The target is a UPF0033 domain-containing protein from Gammaproteobacteria: MAERILDASGLRCPMPLLKTKLELSSMLPGEELEVIATDAGSARDIPAFLKLSKHQLVSSTEADGCFRFVIKCGG

The starting binder was a nanobody: QLQLVESGGGLVQAGGSMRLSCAASGSISGYFTGWHRQAPGKQRELVAAIFDGNIYYDDSVKGRFTISRDNTKNTVYLQMNSLKVEDTAVYYCARHHYYYPDLDYWGQGTQVTVSS

Folding the sequences together gives this model.
């Protein structure tokens, strides 16, 4: 399990993305962040952001309208 | 290079109000723009942000602070009401690119001090 959790549930696009970016910018490389979002735009935007970044998407799951991303900070 | 200049900070008594301004040297339309603050010995935290009509406030400031912007003047404002001693911090204006943090720009900050 990631030791840091960002609960962005209930926030609308694009706020889960902004909060994810800001959280990762305060982290050390190798640390893991779990992001919880309920917004469908986030299911598109967060992985798209990660492909353009140094961060690694470790896992992505969806259940009951809840999207969970585990991200490894890459610097 | 985009420059952000904060103004309006200072000393205010608890319960008082203050308005911060952030003048940008270029367009802020199409970006996240917002306010962060950093209290002594604490990490910088997002206070409020605006993007394309969507507005976010941290729970600690909801109902007391209002963010707005004027795209024709490239200026972002933070109206702070019912100020508390806990609001004491350096307040930074920022413009965040949607994806790339390398393209984020920050102001130099303005001190807000709330006395009891």
């Amino acid at each position: 399990m990631a030791e840091r959790i960002l609960d962005a549930s209930g926030l609308r696009c694009p706020m889960p993305l902004l909060k994810t970016k800001l959280e990762l910018s305060s982290m050390l490389p190798g640390e893991e962040l779990e992001v919880i979002a309920t917004d469908a735009g986030s299911a598109r935007d967060i992985p798209a952001f990660l492909k353009l970044s140094k961060h690694q998407l470790v896992s992505s799951t969806e259940a009951d309208g809840c999207f969970r991303f585990v991200i490894k900070c890459g610097g | 290079q985009l420059q952000l200049v904060e103004s309006g900070g200072g000393l205010v008594q608890a319960g008082g109000s203050m308005r911060l301004s952030c003048a940008a040297s270029g367009s802020i339309s199409g970006y996240f723009t917002g306010w962060h603050r950093q209290a002594p010995g604490k990490q910088r935290e997002l206070v409020a942000a605006i993007f394309d009509g969507n507005i976010y406030y941290d729970d600690s400031v909801k109902g007391r602070f209002t963010i707005s912007r004027d795209n024709t003047k490239n200026t972002v404002y933070l109206q702070m009401n019912s100020l508390k001693v806990e609001d004491t911090a350096v307040y930074y204006c920022a413009r965040h690119h949607y994806y790339y943090p390398d393209l984020d720009y920050w102001g130099q900050g303005t001190q807000v001090t709330v006395s009891s």

The site centered on the target's Pro14, in a loop, and the hydrophobic helix residues Met15, Leu17, Leu18 and Leu22. Ala48, Phe49 and Leu52 formed an adjoining patch, while Arg12, Lys19, Lys21 and Asp45 supplied charges. The nanobody approached with its three binding loops (CDR1 to CDR3) and part of its framework. Residues are numbered sequentially along each chain, not by an antibody scheme.

All structures and binding outcomes here were computed rather than measured.

## Design 1: Tyr98→Gly + Tyr100→His

In the binder's CDR3, Tyr98 lay against the target's Pro14 and Leu17 and hydrogen-bonded to Asp45, while Tyr100 rested on Leu52. With both mutations, the binder was predicted to hold the target less firmly. No reliable binding position emerged. Glycine removes the whole side chain and loosens the backbone, a plausible cost, though His100 may also have contributed.

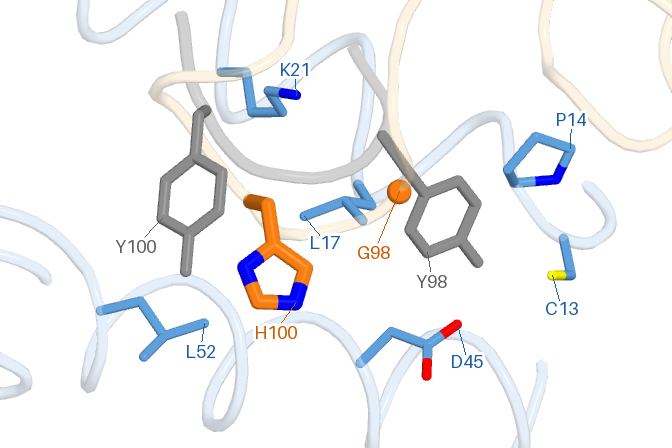
Tyr98→Gly + Tyr100→His near the target's Pro14, Asp45 and Leu52, with old side chains gray, new ones orange and target residues blue. Dashes in these pictures mark polar contacts in a single prediction; the text goes by what most predictions agree on, which may be fewer bonds.

## Design 2: Phe51→Leu + Tyr99→Arg

Phe51 in CDR2 touched the target's Pro14, and Tyr99 in CDR3 sat among its Leu17, Ala48, Phe49 and Leu52. This variant's predicted engagement with the target faded, and it could not be placed with confidence. A charged arginine probably suited that hydrophobic patch poorly, although neither mutation was tested alone.

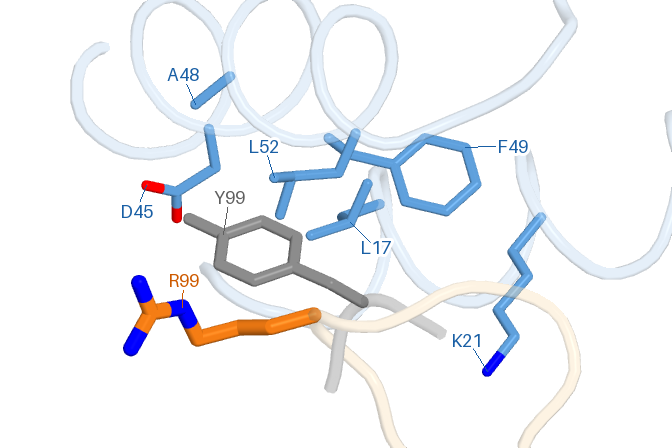
Tyr99→Arg beside the target's Leu17, Ala48, Phe49 and Leu52.

## Design 3: Phe51→Asn + Pro101→Ala

Phe51 leaned on the target's Pro14, while Pro101 in CDR3 only grazed Lys21 and Phe49. With these mutations in place, the target was engaged about as well as by the parent sequence, the best design so far, according to the prediction. Asn51 hardly reached Pro14, and Ala101 brushed Lys21. Neither original side chain seemed essential, but the parent stayed unchanged.

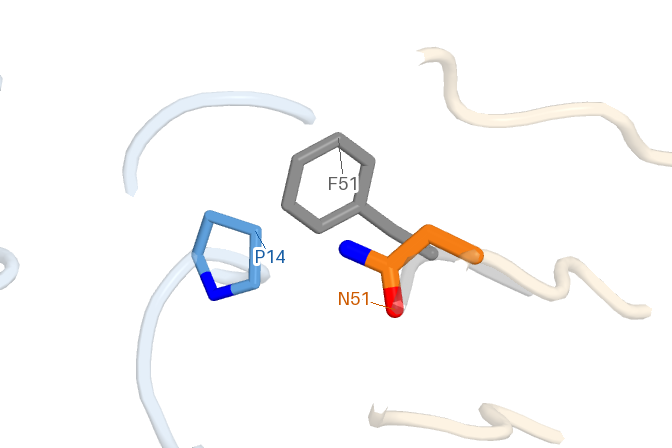
Phe51→Asn next to the target's Pro14.

## Design 4: His97→Trp

His97 in CDR3 used its backbone to hydrogen-bond to the target's Lys21. With tryptophan present, the binder's hold was expected to loosen. There was no dependable model of the complex. Tryptophan offers the same backbone atoms, so its bulk may have disturbed the shape of the loop.

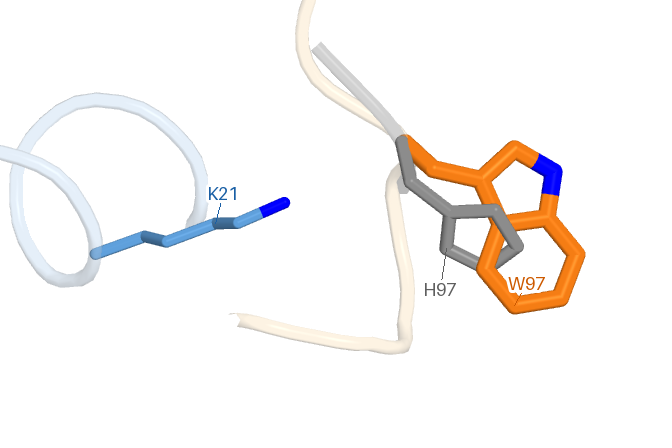
His97→Trp beside the target's Lys21.

## Design 5: Phe32→Ile + Tyr56→Asp

Phe32 in CDR1 covered the target's Pro14 and Leu18. Tyr56 in CDR2 lay along its Met15 and Lys19, hydrogen-bonding to the lysine. With both mutations, the modelled binder held the target more firmly, and this became the parent sequence.

Ile32 kept the Pro14 contact, while Asp56 met Leu11 and Met15 and formed a salt bridge with Lys19. The gain could reflect that charge pairing, an easier fit for isoleucine, or both.

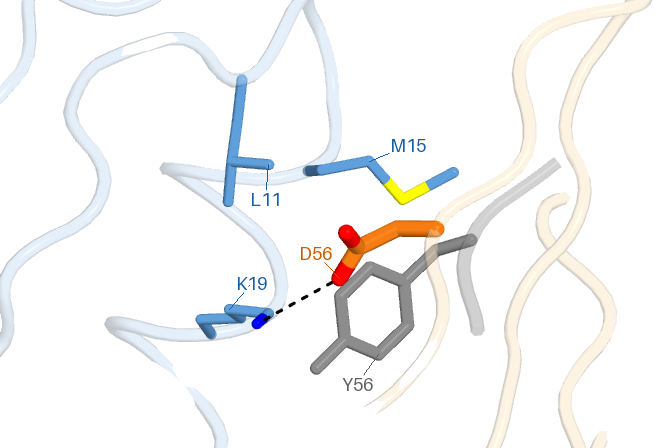
Tyr56→Asp among the target's Leu11, Met15 and Lys19.

## Design 6: Phe51→Thr

Phe51 still rested on the target's Pro14. The threonine variant's computed engagement remained steady, and the parent was kept. Thr51 also reached Pro14, suggesting that a small side chain could do this job. Elsewhere, the binder's Asp104 gained a salt bridge to the target's Lys21, while Tyr98 lost its backbone bond to that lysine.

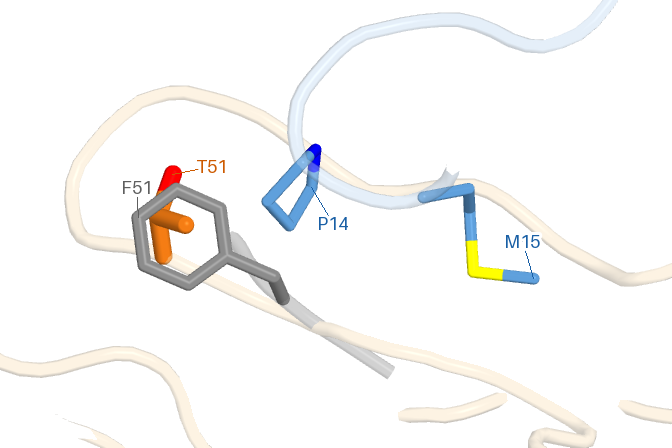
Phe51→Thr near the target's Pro14 and Met15.

## Design 7: Asn54→Tyr + Pro101→Ser

Asn54 in CDR2 hydrogen-bonded to the backbone of the target's Cys13, and Pro101 skimmed Lys21 and Phe49. With this pair in place, predicted engagement was worse than for the parent sequence.

Tyr54 pressed against Pro14 and Met15, and Ser101 made only glancing contacts. The binder shifted, separating its Ile32 from Pro14 and its Asp56 from Met15. Trading a hydrogen bond for a bulky ring may have pushed it out of position, though the serine could share the blame.

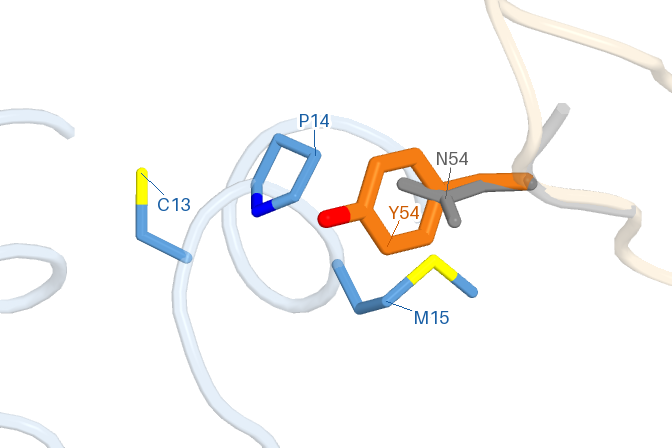
Asn54→Tyr by the target's Cys13, Pro14 and Met15, with the old binder laid onto the new pose.

## Design 8: Tyr99→Phe + Pro101→Asp

Tyr99 occupied the target's patch of Leu17, Ala48, Phe49 and Leu52 and, in this parent, hydrogen-bonded to Asp45. Pro101 lay at the fringe of Lys21 and Phe49. Provided both mutations were present, the binder's hold was predicted to tighten, and both were carried forward.

Phe99 nestled against Asp45, Ala48, Phe49 and Leu52 without the hydrogen bond. Asp101 made fuller contact with Phe49 and hydrogen-bonded to the target's His55, while the binder's Tyr100 gained a backbone bond to Lys21. The hydroxyl at 99 appeared dispensable, and the pair may have seated CDR3 better.

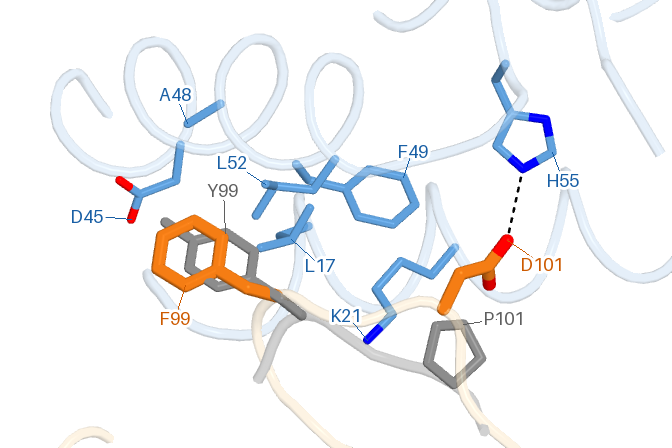
Tyr99→Phe + Pro101→Asp with the target's Asp45, Phe49, Leu52 and His55.

## Design 9: Asn54→Ser + Tyr100→Leu

Asn54 touched the target's Cys13, while Tyr100 covered Leu52 and bonded through its backbone to Lys21. This variant's predicted engagement faded sharply. Ser54 only brushed Cys13, Pro14 and Met15, and Leu100 scarcely reached Lys21 or Leu52. Both replacements are shorter, so lost reach at either position could explain the drop.

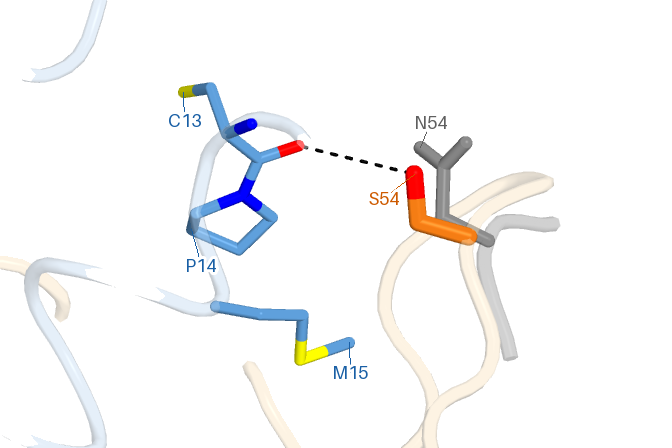
Asn54→Ser near the target's Cys13, Pro14 and Met15, with the old binder superimposed on the new pose.

## Design 10: Ile32→Phe + Tyr98→Phe

Ile32 sat on the target's Pro14 and Leu18. Tyr98 contacted Cys13, Pro14 and Leu17, hydrogen-bonded to Asp45 and made a backbone bond to Lys21. With these mutations, the binder was computed to hold the target far less firmly.

The binder moved, and although Phe32 met Pro14, Met15 and Leu18, Phe98 kept only faint contacts. Phenylalanine lacks the hydroxyl that probably anchored Tyr98 to Asp45, but restoring the larger ring at 32 may also have mattered.

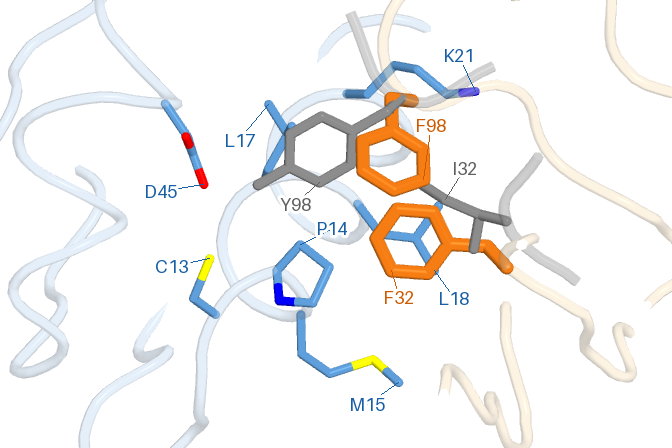
Ile32→Phe + Tyr98→Phe around the target's Pro14, Leu17, Leu18 and Asp45.

## Design 11: Ile32→Val + His97→Ala

Ile32 bridged the target's Pro14 and Leu18, and the backbone of His97 bonded to Lys21. The variant's modelled engagement fell steeply, leaving no trustworthy structure to inspect. Valine may have been too short, or CDR3 may have needed histidine to keep its shape, which would also fit the tryptophan result at 97.

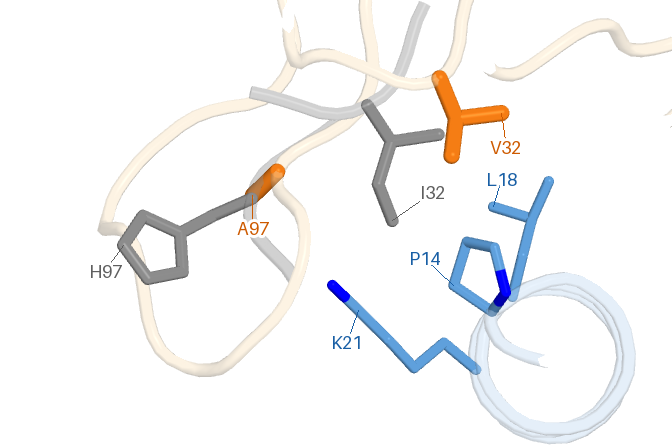
Ile32→Val + His97→Ala near the target's Pro14, Leu18 and Lys21.

## Design 12: Asn54→Ser + Asp58→Glu

In CDR2, Asn54 lay against the target's Cys13 and Asp58 formed a salt bridge with Lys19. With both mutations in place, the target was predicted to be engaged less well than by the parent sequence.

Ser54 hydrogen-bonded to the Cys13 backbone, but Glu58 found no lasting partner, and Lys19 paired with the binder's Asp56 instead. Glutamate's extra length may have misplaced its charge, though a cost from serine could not be excluded.

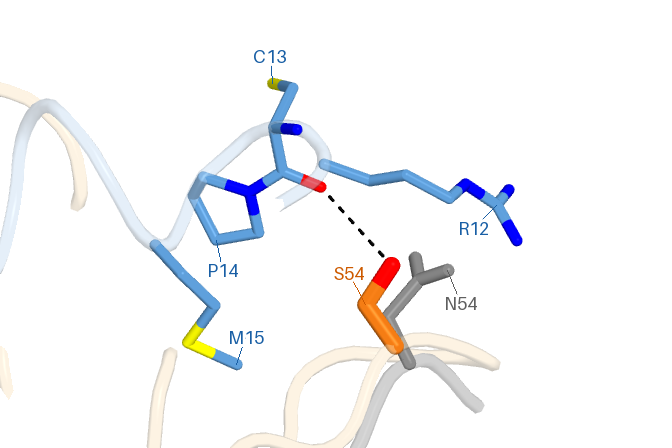
Asn54→Ser beside the target's Arg12, Cys13 and Pro14, with the old binder overlaid on the new pose.

## Design 13: Asp56→Arg + Tyr57→Trp

Asp56 now touched the target's Arg12 and Met15 and hydrogen-bonded to the Arg12 backbone. Its CDR2 neighbor Tyr57 grazed Leu11 and Met15. With both mutations present, the binder's hold was expected to loosen greatly.

Arg56 still contacted Arg12 and Met15 and bonded to the Cys13 backbone, but it brought a positive charge close to Arg12. Repulsion was a likely cause, with an unknown contribution from Trp57, which just skimmed Met15.

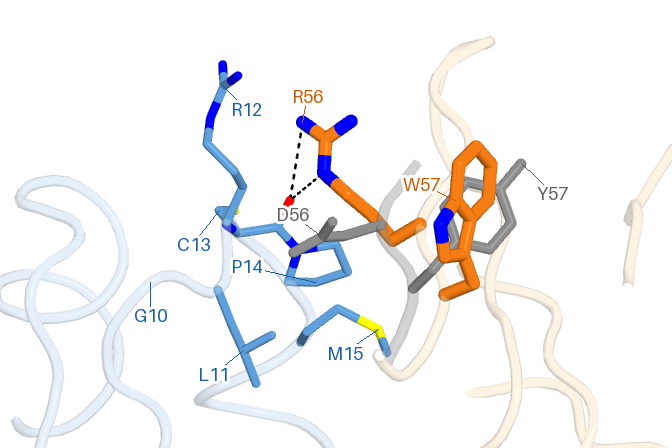
Asp56→Arg + Tyr57→Trp by the target's Leu11, Arg12, Cys13 and Met15.

## Design 14: Asp56→Trp

Here Asp56, with its contacts to the target's Arg12 and Met15, was replaced alone. With tryptophan, the binder was predicted to hold the target more firmly, making this the new parent sequence.

Trp56 lay across Met15 and Lys19. The binder's Asn54 regained its bond to the Cys13 backbone and framework His36 returned to Leu22, although Leu46 left Met15 and Leu18. The broad, uncharged ring probably suited methionine and the hydrocarbon stem of lysine better than aspartate did.

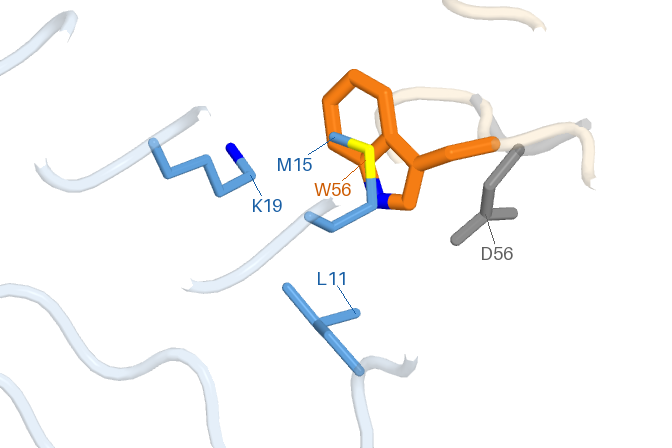
Asp56→Trp with the target's Leu11, Met15 and Lys19, the old binder laid onto the new pose.

## Design 15: Phe51→Tyr

Phe51 again sat against the target's Pro14. The tyrosine variant's predicted engagement stayed level, so the mutation was not adopted. Tyr51 made the same contact, and its hydroxyl apparently added little.

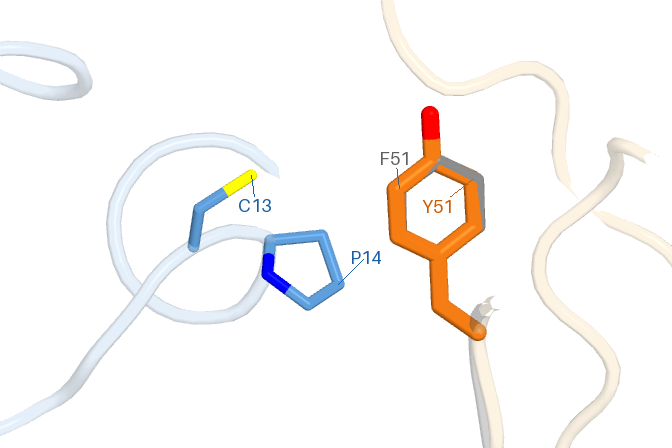
Phe51→Tyr next to the target's Cys13 and Pro14.

## Design 16: Asp102→Ser

Asp102 in CDR3 had no consistent contact with the target. With serine in place, computed engagement was worse than for the parent sequence. Ser102 had no stable partner on the target either, so the contacts did not explain the result.

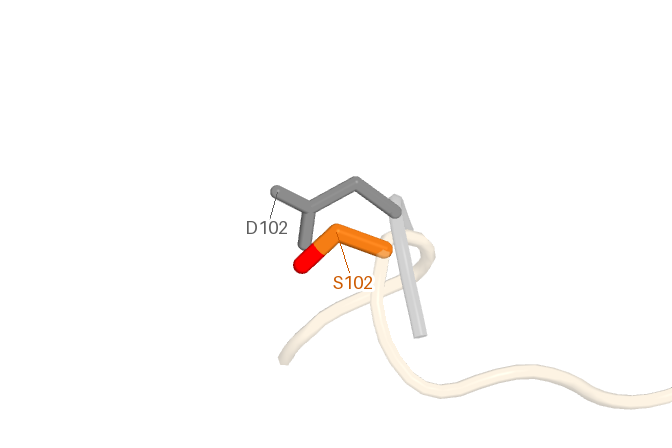
Asp102→Ser, with no target residue close enough to draw.

## What the predictions favor

The best binder was design 14, carrying Phe32→Ile + Tyr56→Trp + Tyr99→Phe + Pro101→Asp relative to the start. It was predicted to bind far better than the starting nanobody, with moderate confidence in the modelled interface.

Its sequence was: QLQLVESGGGLVQAGGSMRLSCAASGSISGYITGWHRQAPGKQRELVAAIFDGNIWYDDSVKGRFTISRDNTKNTVYLQMNSLKVEDTAVYYCARHHYFYDDLDYWGQGTQVTVSS

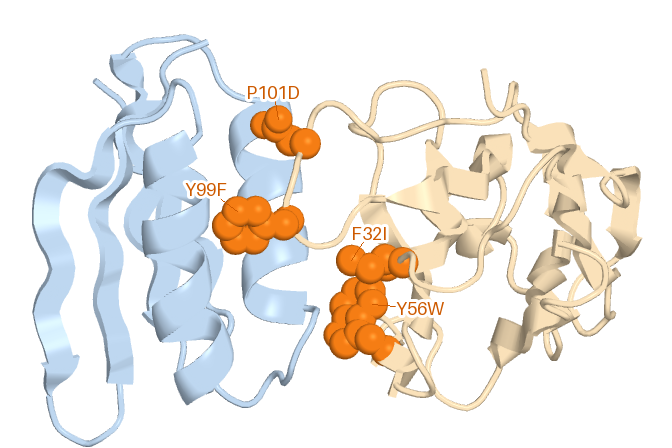
The whole final complex, with the target pale blue, the binder pale orange and side chains that differ from the start as orange spheres.

The predictions favored a CDR3 that combined aromatic contacts with hydrogen bonds. Tyr98 linked the target's Pro14 and Leu17 to Asp45, Phe99 filled the patch around Phe49 with Asp101 alongside, and the backbones of His97 and Tyr100 held Lys21. Outside that loop, they favored Ile32 over the target's Pro14 and Leu18, a compact polar Asn54 at the Cys13 backbone, and a large aromatic Trp56 across Met15 and Lys19. Framework His36 and Leu46 covered the target's Leu22 but were never varied, while binder position 51 tolerated small polar and aromatic residues alike.

The predictions argued against arginine at binder positions 56 and 99, and against replacing Asn54, Asp58, His97, Tyr98, Tyr100 or Asp102. Many of these preferences came from paired mutations and remain tentative. The clearest, each supported by a single mutation, were for tryptophan over aspartate at 56, histidine over tryptophan at 97, and aspartate over serine at 102.